# Sequence changes at the interface between an antibody Fv and a Campylobacterales phage tail protein

The target was a phage tail protein from Campylobacterales, possibly one domain of it, and the binder was an antibody Fv made of a VH and a VL chain. All structures and binding outcomes described here were computed by models; none was measured.

Target sequence: MKKITINGKEVTVREPKVRDMRAVAHHASEEDKEVHLIANLTGMSVDEIDDLSVQDYKKLQKELHDFLA

Starting design, VH then VL: VH: EVQLVESGGGLVQPGGSLRLSCAASGFTFSRTLMSWVRQAPGKGLEWVANIDPKNNKTYYLDSLKGRFTISRDNAKNSLYLQMNSLRAEDTAVYYCARYNYVLFEEGKPWGQGTLVTVSS VL: DIQMTQSPSSLSASVGDRVTITCRASQGIDIDLAWYQQKPGKAPKLLLYAIDILLSGVPSRFSGSGSGTDFTLTISSLQPEDFATYYCQQLYSNPWTFGQGTKVEIK

Modelled complex:
């Protein structure tokens, strides 16, 4: 589990498990799978994620990437 | 499959206008920050403009502000660039690009481009 | 504006060589760096973003590194299809400037 700062607020990103990957597999696009995966790992809503700057979203992507590397 | 297809380029005289279009598919267009990027013949890449999906706020390269207008139509999954008062230095291939990349998605962030030639 | 300076401007290399291209920003750009490959007459192709995140379908011989102002693209074993021009781009602040490009040619 890792902590990062988004909009001046601490966000905890937990390590994904196989269950998490399976929970998003039904979404039609890779974009929707990723957004919902990040929502599950952070406790953020999809609306909160959609409101992030491109730069802030990229920080979440990087934490997810580092877990899956 | 992500696809971006630019159109509307052509030959135009200095001072003229053109409207570029970009048809998008394979991703959620209404959630995606979209950009125009250009490349003059034999030159490098130059960022032109952004339109933010959240509030449709626009940003432009300073030298282009007032002449170019980026816009979008989410119902048609289309991005536009209105170019007015064109100059010879605006001659370039114009690419439509999306920014919101996805970790496991095939990387096609740009279309094939449309050529704009500004010449007497 | 943030200036992006690539080194070298061009290089010649043989298939199998390790190739390193550097990109320097005029000020800190956090993780907001992307690398593109462009072949003549083709649209640019994104290789990496956020310094080191490799896009799906991009060969693993491509890698990125760096922080702050100094960034590197590495091709571990150059292949015939890798002869192209490479660009870095910062996406930290408007305008989202590109480096001038690095042309990789066959030796």
């Amino acid at each position: 589990m890792k902590k990062i700062t988004i909009n001046g607020k601490e966000v905890t990103v937990r390590e994904p498990k196989v269950r998490d990957m399976r929970a998003v597999a039904h979404h039609a696009s890779e974009e929707d799978k990723e957004v919902h995966l990040i929502a599950n790992l952070t406790g953020m809503s999809v609306d909160e994620i959609d409101d992030l700057s491109v730069q802030d979203y990229k920080k979440l992507q990087k934490e997810l990437h580092d877990f899956l590397a | 499959e992500v696809q971006l297809v630019e159109s509307g380029g052509g030959l135009v005289q200095p001072g003229g206008s053109l409207r570029l279009s970009c048809a998008a598919s394979g991703f959620t267009f209404s959630r995606t920050l979209m950009s125009w990027v250009r490349q003059a013949p034999g030159k490098g890449l130059e960022w032109v403009a952004n339109i933010d999906p959240k509030n449709n706020k626009t940003y432009y390269l300073d030298s282009l502000k007032g002449r170019f207008t980026i816009s979008r139509d989410n119902a048609k999954n289309s991005l536009y660039l209105q170019m007015n008062s064109l100059r010879a230095e605006d001659t370039a291939v114009y690419y439509c690009a999306r920014y919101n990349y996805v970790l496991f998605e095939e990387g096609k962030p740009w279309g094939q481009g449309t050529l704009v030639t500004v010449s007497s | 504006d943030i200036q992006m300076t690539q080194s070298p401007s061009s290089l010649s290399a043989s298939v199998g060589d390790r190739v390193t291209i550097t990109c320097r920003a005029s000020q800190g750009i956090d993780i907001d760096l992307a690398w593109y490959q462009q072949k003549p007459g083709k649209a640019p192709k994104l290789l990496l973003y956020a310094i080191d995140i490799l896009l799906s379908g991009v060969p693993s011989r491509f890698s990125g590194s760096g922080s702050g102002t100094d960034f590197t693209l590495t091709i571990s074993s150059l292949q015939p299809e890798d002869f192209a021009t490479y660009y870095c781009q910062q996406l930290y602040s408007n305008p989202w400037t590109f480096g001038q490009g690095t042309k990789v040619e066959i030796k």

Residues were numbered sequentially along each chain. The site lay on target helices and was strongly charged. Acidic residues (Glu30, Glu31, Asp32, Glu34, Asp50 and Asp51) faced mainly VH, while Lys58, Lys59 and Lys62 faced mainly VL. Val54, Leu64 and Leu68 offered smaller nonpolar patches. In the starting model, VH Arg31 formed salt bridges with Asp32 and Asp50, VH Leu33 packed against Val54, and VH Leu103 lay against Glu34, Leu64 and His65. On VL, Asp32 paired with Lys58 and Asp52 with Lys62. Each trial below was compared with the current lead, which at first was this starting design.

## 1. VH L103G

The effect of L103G on target engagement was a large predicted reduction relative to the current lead, which was retained. Leu103, in CDR-H3, had packed against target Glu34, Leu64 and His65, and its backbone had hydrogen-bonded to Glu34. The glycine variant gave no reliable modelled placement, so its contacts could not be read. The likely reason is that glycine has no side chain to fill the space leucine had occupied.

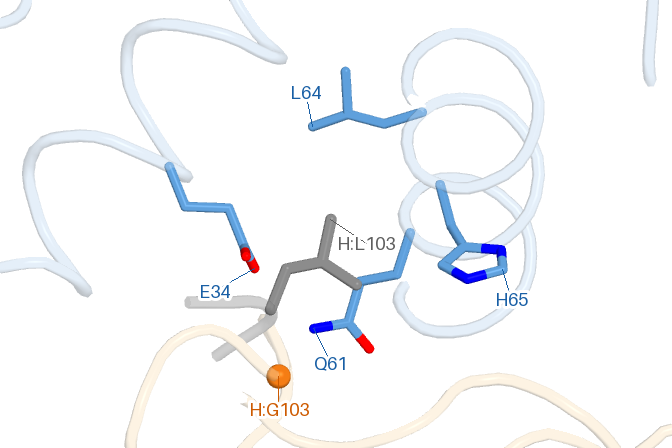
VH L103G laid onto the earlier design's pose, with the old side chain in gray, the new one in orange and target residues Glu34, Gln61, Leu64 and His65 in blue. Dashes in these pictures mark polar contacts in a single prediction; the discussion ignores those that don't recur across predictions.

## 2. VH T28Y + VH Y101D

Under T28Y + Y101D, predicted affinity for the target held about steady, and the lead was unchanged. Thr28, in CDR-H1, had hydrogen-bonded to target Glu31 through both backbone and side chain; Tyr28 instead packed against Glu31 and Asp32 and hydrogen-bonded to Asp32. At position 101, in CDR-H3, the backbone hydrogen bond to Gln61 survived the change to aspartate. VH Lys54 lost its hydrogen bond to the backbone of Asp51, while VH Leu103 gained packing on Gln61. One plausible reading is that these exchanges roughly balanced.

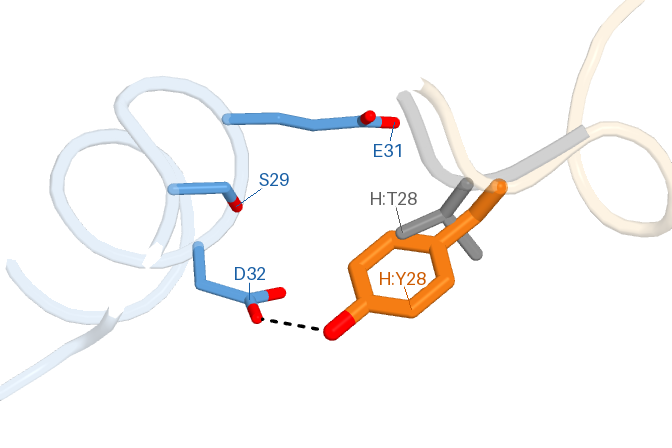
VH T28Y beside target residues Ser29, Glu31 and Asp32.

## 3. VH R31F

The complex between the target and the R31F variant was predicted to bind about as tightly as the current lead, which stayed in place. Arg31, in CDR-H1, had formed salt bridges with target Asp32 and Asp50 and packed against Asp50. Phenylalanine kept only the packing. Because the loss of both ionic contacts carried no clear predicted cost, the arginine charge was probably not essential here.

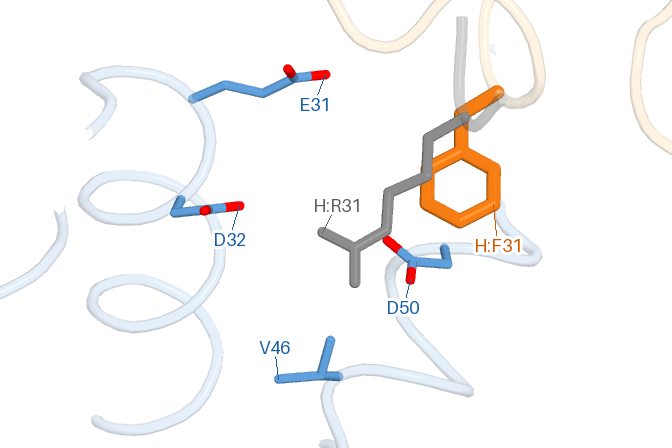
VH R31F beside target residues Glu31, Asp32, Val46 and Asp50.

## 4. VH Y99W + VH N100F

For Y99W + N100F, the predicted outcome was a large loss of affinity, and the lead was kept. Both positions lie in CDR-H3. Tyr99 had made only slight contact with target Val54 and Lys58, and Asn100 only slight contact with Val54. Neither replacement had a dependable position in the model. Added aromatic bulk may have fitted poorly in this part of the loop, but the pair was not separated, so the loss cannot be assigned to either substitution.

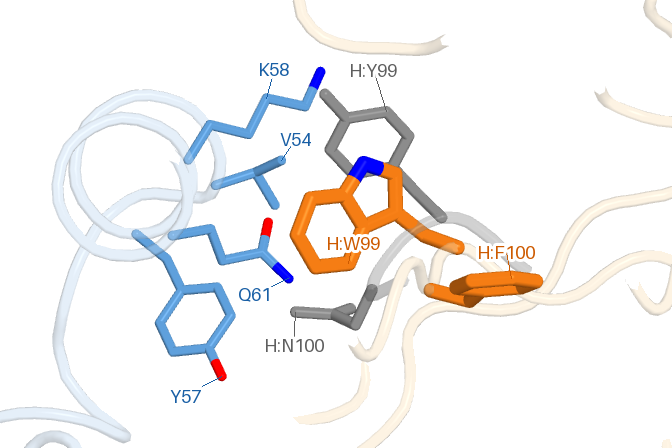
VH Y99W and N100F beside target residues Val54, Tyr57, Lys58 and Gln61.

## 5. VL D52Y

Given D52Y, the binder was predicted to bind the target better, and this variant became the current lead. Asp52, in CDR-L2, had contributed a salt bridge with target Lys62. Tyr52 replaced it with hydrogen bonds to Lys62 and Asp66 and packing against Lys62, His65 and Asp66. The larger aromatic side chain, which also carries a hydroxyl, probably repaid the lost charge pair by engaging more of the surface. Elsewhere, the VH Tyr99 backbone gained a hydrogen bond to Lys58, while VH Lys54 and the VL Ala50 backbone lost theirs to Asp51 and Lys62.

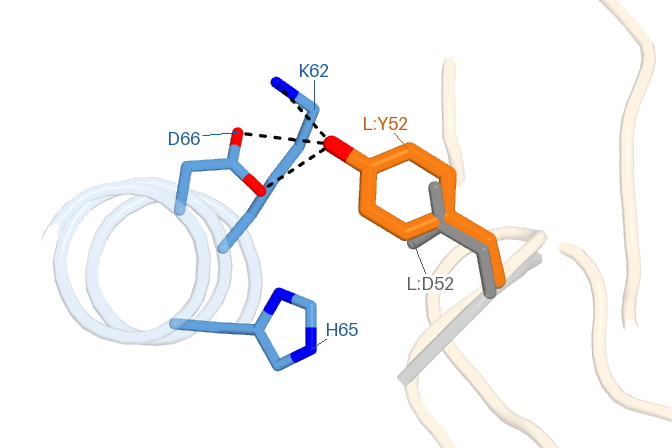
VL D52Y beside target residues Lys62, His65 and Asp66.

## 6. VH K54R + VH N100S

K54R + N100S, applied to the D52Y lead, yielded a much looser predicted binder, and the lead did not change. Lys54, in CDR-H2, had by then only slight contact with target Asp51, and Asn100 only slight contact with Val54. The variant had no trustworthy modelled pose. Arginine keeps the positive charge of lysine, and the earlier contacts were weak, so they do not explain so large a loss. The two substitutions were not tested apart.

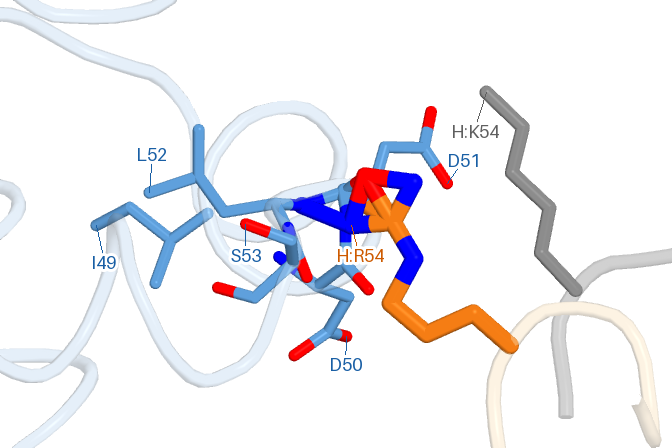
VH K54R beside target residues Ile49, Asp50, Asp51, Leu52 and Ser53.

## 7. VH R31L

The predicted effect of R31L on target engagement was neutral, comparable to the current lead, which remained. In this lead, Arg31 had packed against target Asp50 and formed a salt bridge with it. Leucine kept the packing and gave up the salt bridge. As with phenylalanine, an uncharged side chain appeared to be tolerated.

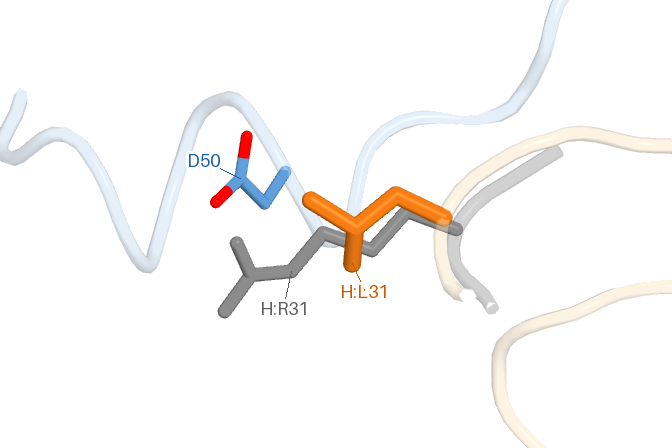
VH R31L beside target residue Asp50.

## 8. VH L103V

Under L103V, predicted affinity fell by a large margin, and the lead stood. Leu103 had again packed against target Glu34, Leu64 and His65, with a backbone hydrogen bond to Glu34. Valine is also nonpolar, yet the model gave it no dependable placement. Its shorter side chain may have left the leucine site partly unfilled.

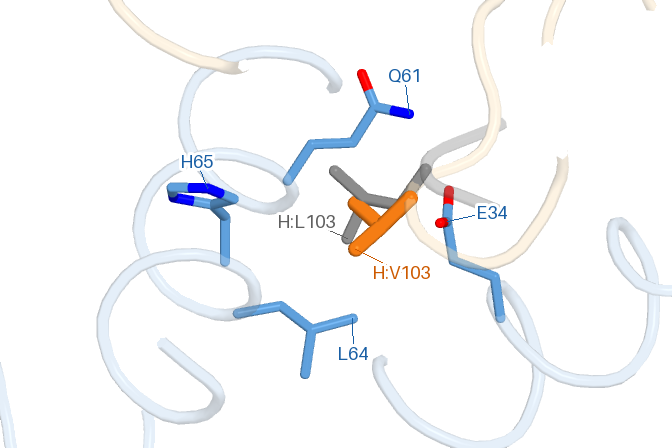
VH L103V beside target residues Glu34, Gln61, Leu64 and His65.

## 9. VH L103E

The complex with the L103E variant was predicted to be far weaker than the current lead, which was retained. The leucine contacts at risk were the same as in the previous trial, and the glutamate could not be placed with confidence. The probable difficulty was a negative charge set beside target Glu34 in place of a nonpolar side chain.

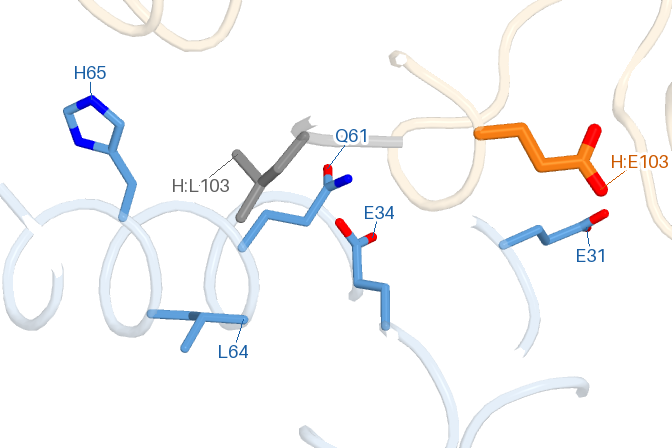
VH L103E laid onto the earlier design's pose, beside target residues Glu31, Glu34, Gln61, Leu64 and His65.

## 10. VH F27L + VH L103T

For F27L + L103T, a large loss of affinity was predicted, leaving the lead as it was. Phe27, in CDR-H1, had made only slight contact with target Glu31, and Leu27 made no steady contact. Thr103 kept the backbone hydrogen bond to Glu34 and added one from its side chain, but the packing against Glu34, Leu64 and His65 disappeared. VL Ile31 also lost its packing on Lys58. The small, polar threonine probably could not replace leucine's nonpolar contact, although F27L may have contributed.

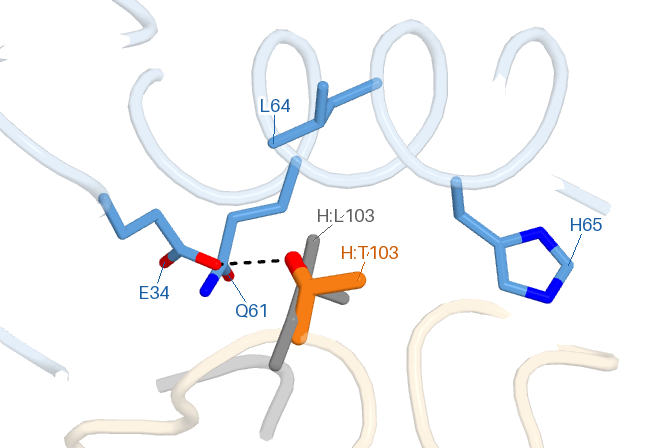
VH L103T beside target residues Glu34, Gln61, Leu64 and His65.

## 11. VL L55Q + VL L91D

With L55Q + L91D, the binder was expected to bind the target far better, and the pair was carried forward with D52Y as the new lead. Position 55, in CDR-L2, had no steady target contact before or after. At position 91, in CDR-L3, the backbone hydrogen bond to target Gln55 was kept, and the new aspartate formed a salt bridge with Lys58. VL Asp32 also gained a salt bridge with Lys58, and VH Lys54 regained its hydrogen bond to the Asp51 backbone. VH Tyr99 now hydrogen-bonded to Lys58 through its side chain instead of its backbone. In exchange, the Thr28 side chain lost its hydrogen bond to Glu31, and VL Tyr49 its packing on Lys58. Negative charge facing Lys58 is a reasonable explanation, but the pair was not separated.

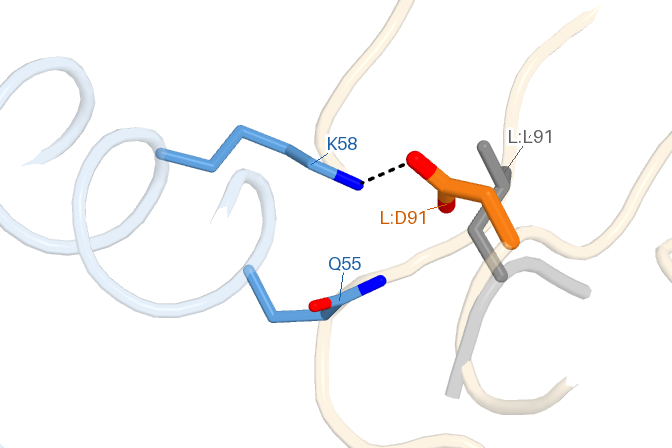
VL L91D beside target residues Gln55 and Lys58.

## 12. VH Y99E + VL Y49F

Y99E + Y49F yielded a tighter predicted binder, and both substitutions joined the lead. VH Tyr99 had packed against target Val54 and hydrogen-bonded to Lys58; Glu99 only grazed Val54. VL Tyr49, a framework residue, had made slight contact with Lys58 and Gln61, whereas Phe49 packed against both. VH Lys54 exchanged its hydrogen bond to the Asp51 backbone for a salt bridge with Asp51, and VH Leu103 traded packing on His65 for packing on Gln61. A salt bridge between VL Asp30 and Lys59 was lost. The closer phenylalanine packing may have helped, but the separate contributions remain unknown.

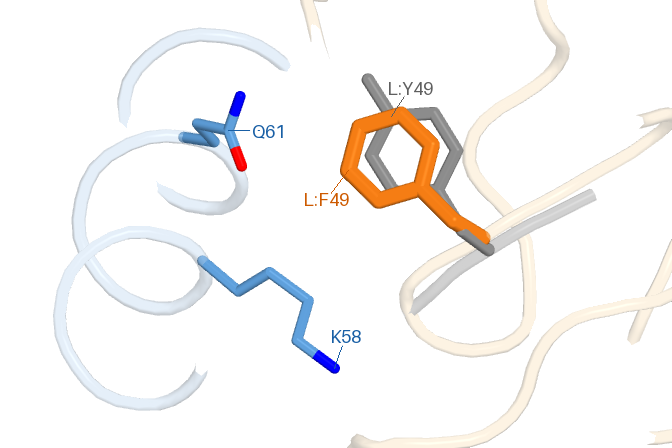
VL Y49F beside target residues Lys58 and Gln61.

## 13. VH F104L + VL W96Y

The effect of F104L + W96Y on target engagement was predicted to be negligible, and the lead was unchanged. In CDR-H3, Phe104 had packed against target Leu68, while Leu104 packed against Glu30 instead. In CDR-L3, Trp96 had made slight contact with Gln55, and Tyr96 formed a hydrogen bond to it. The new contacts may have offset the loss at Leu68.

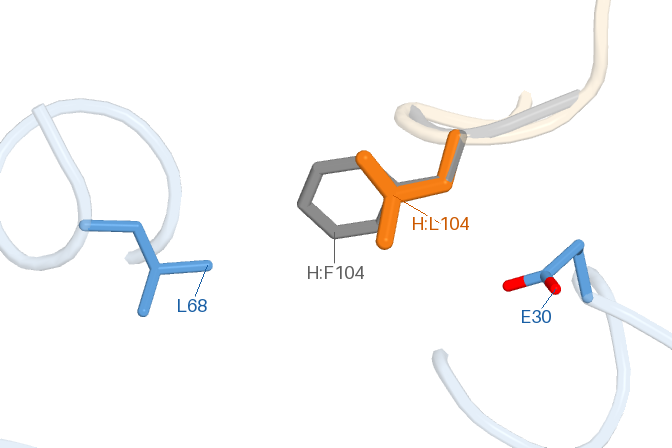
VH F104L beside target residues Glu30 and Leu68.

## 14. VH R31N

Under R31N, predicted affinity was about the same, and the lead stayed. Arg31 had formed salt bridges with target Asp32 and Asp50 and packed against Asp50. Asparagine kept the packing and formed a hydrogen bond to Asp50. This polar, uncharged side chain appeared to be an adequate substitute.

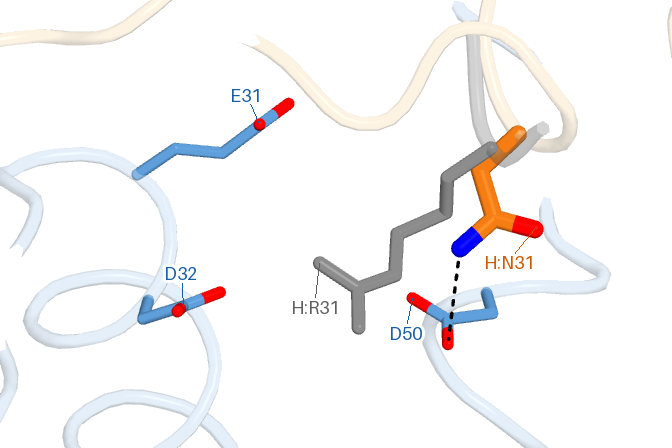
VH R31N beside target residues Glu31, Asp32 and Asp50.

## 15. VH T32N + VL Y92N

The complex carrying T32N + Y92N was predicted to bind about as tightly as the current lead, which was kept. VH Thr32, in CDR-H1, had made slight contact with target Glu31, and Asn32 formed a hydrogen bond to it. VL position 92, in CDR-L3, had only slight contact with Gln55 before and after. VH Arg31 gained packing on Val35. These additions brought no clear predicted benefit, and the contacts do not show why.

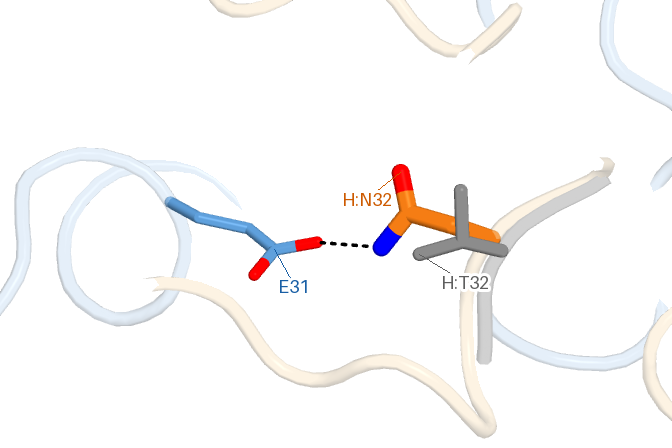
VH T32N beside target residue Glu31.

## The final design

The overall best was the lead from trial 12, carrying VH Y99E and VL Y49F, D52Y, L55Q and L91D. It was predicted to bind far better than the starting design, with a confidently modelled interface.

Final design, VH then VL: VH: EVQLVESGGGLVQPGGSLRLSCAASGFTFSRTLMSWVRQAPGKGLEWVANIDPKNNKTYYLDSLKGRFTISRDNAKNSLYLQMNSLRAEDTAVYYCARENYVLFEEGKPWGQGTLVTVSS VL: DIQMTQSPSSLSASVGDRVTITCRASQGIDIDLAWYQQKPGKAPKLLLFAIYILQSGVPSRFSGSGSGTDFTLTISSLQPEDFATYYCQQDYSNPWTFGQGTKVEIK

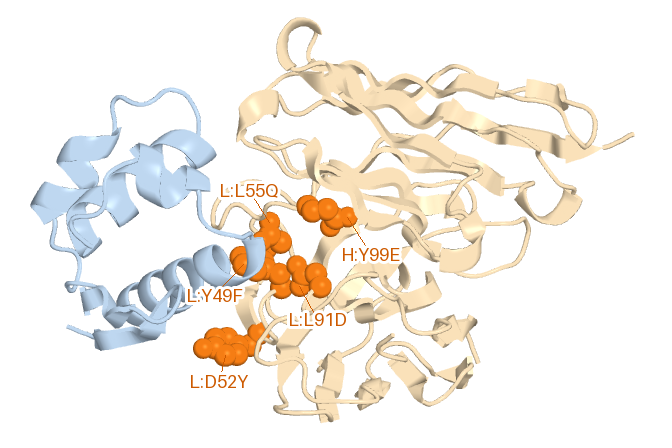
The whole final complex, with the target in pale blue, the binder in pale orange and the side chains that differ from the start as orange spheres.

## What this target wants from a binder

The predictions favored a nonpolar anchor at VH 103, beside Glu34 and Leu64. Leucine was the only residue there that held up: glycine, valine and glutamate each brought a large predicted loss alone, as did threonine alongside F27L. Keeping the backbone hydrogen bond to Glu34 did not rescue the threonine variant.

On the lysine-rich side, they favored tyrosine at VL 52, where it reached Lys62, His65 and Asp66. Aspartate at VL 91, facing Lys58, and phenylalanine at VL 49, against Lys58 and Gln61, also appeared in improved designs, but each arrived with a second substitution, so their individual value is unproven.

VH 31 was tolerant. Arginine, phenylalanine, leucine and asparagine were predicted to perform alike, and all packed against Asp50. The predictions advise caution at VH 99 and 100, where paired aromatic replacements lost heavily, and with K54R + N100S, though neither pair identifies the culprit. Glutamate at VH 99 was accepted alongside Y49F. Overall, the modelled site favored a well-filled leucine contact on VH, with aromatic and acidic side chains on VL around the target's lysines.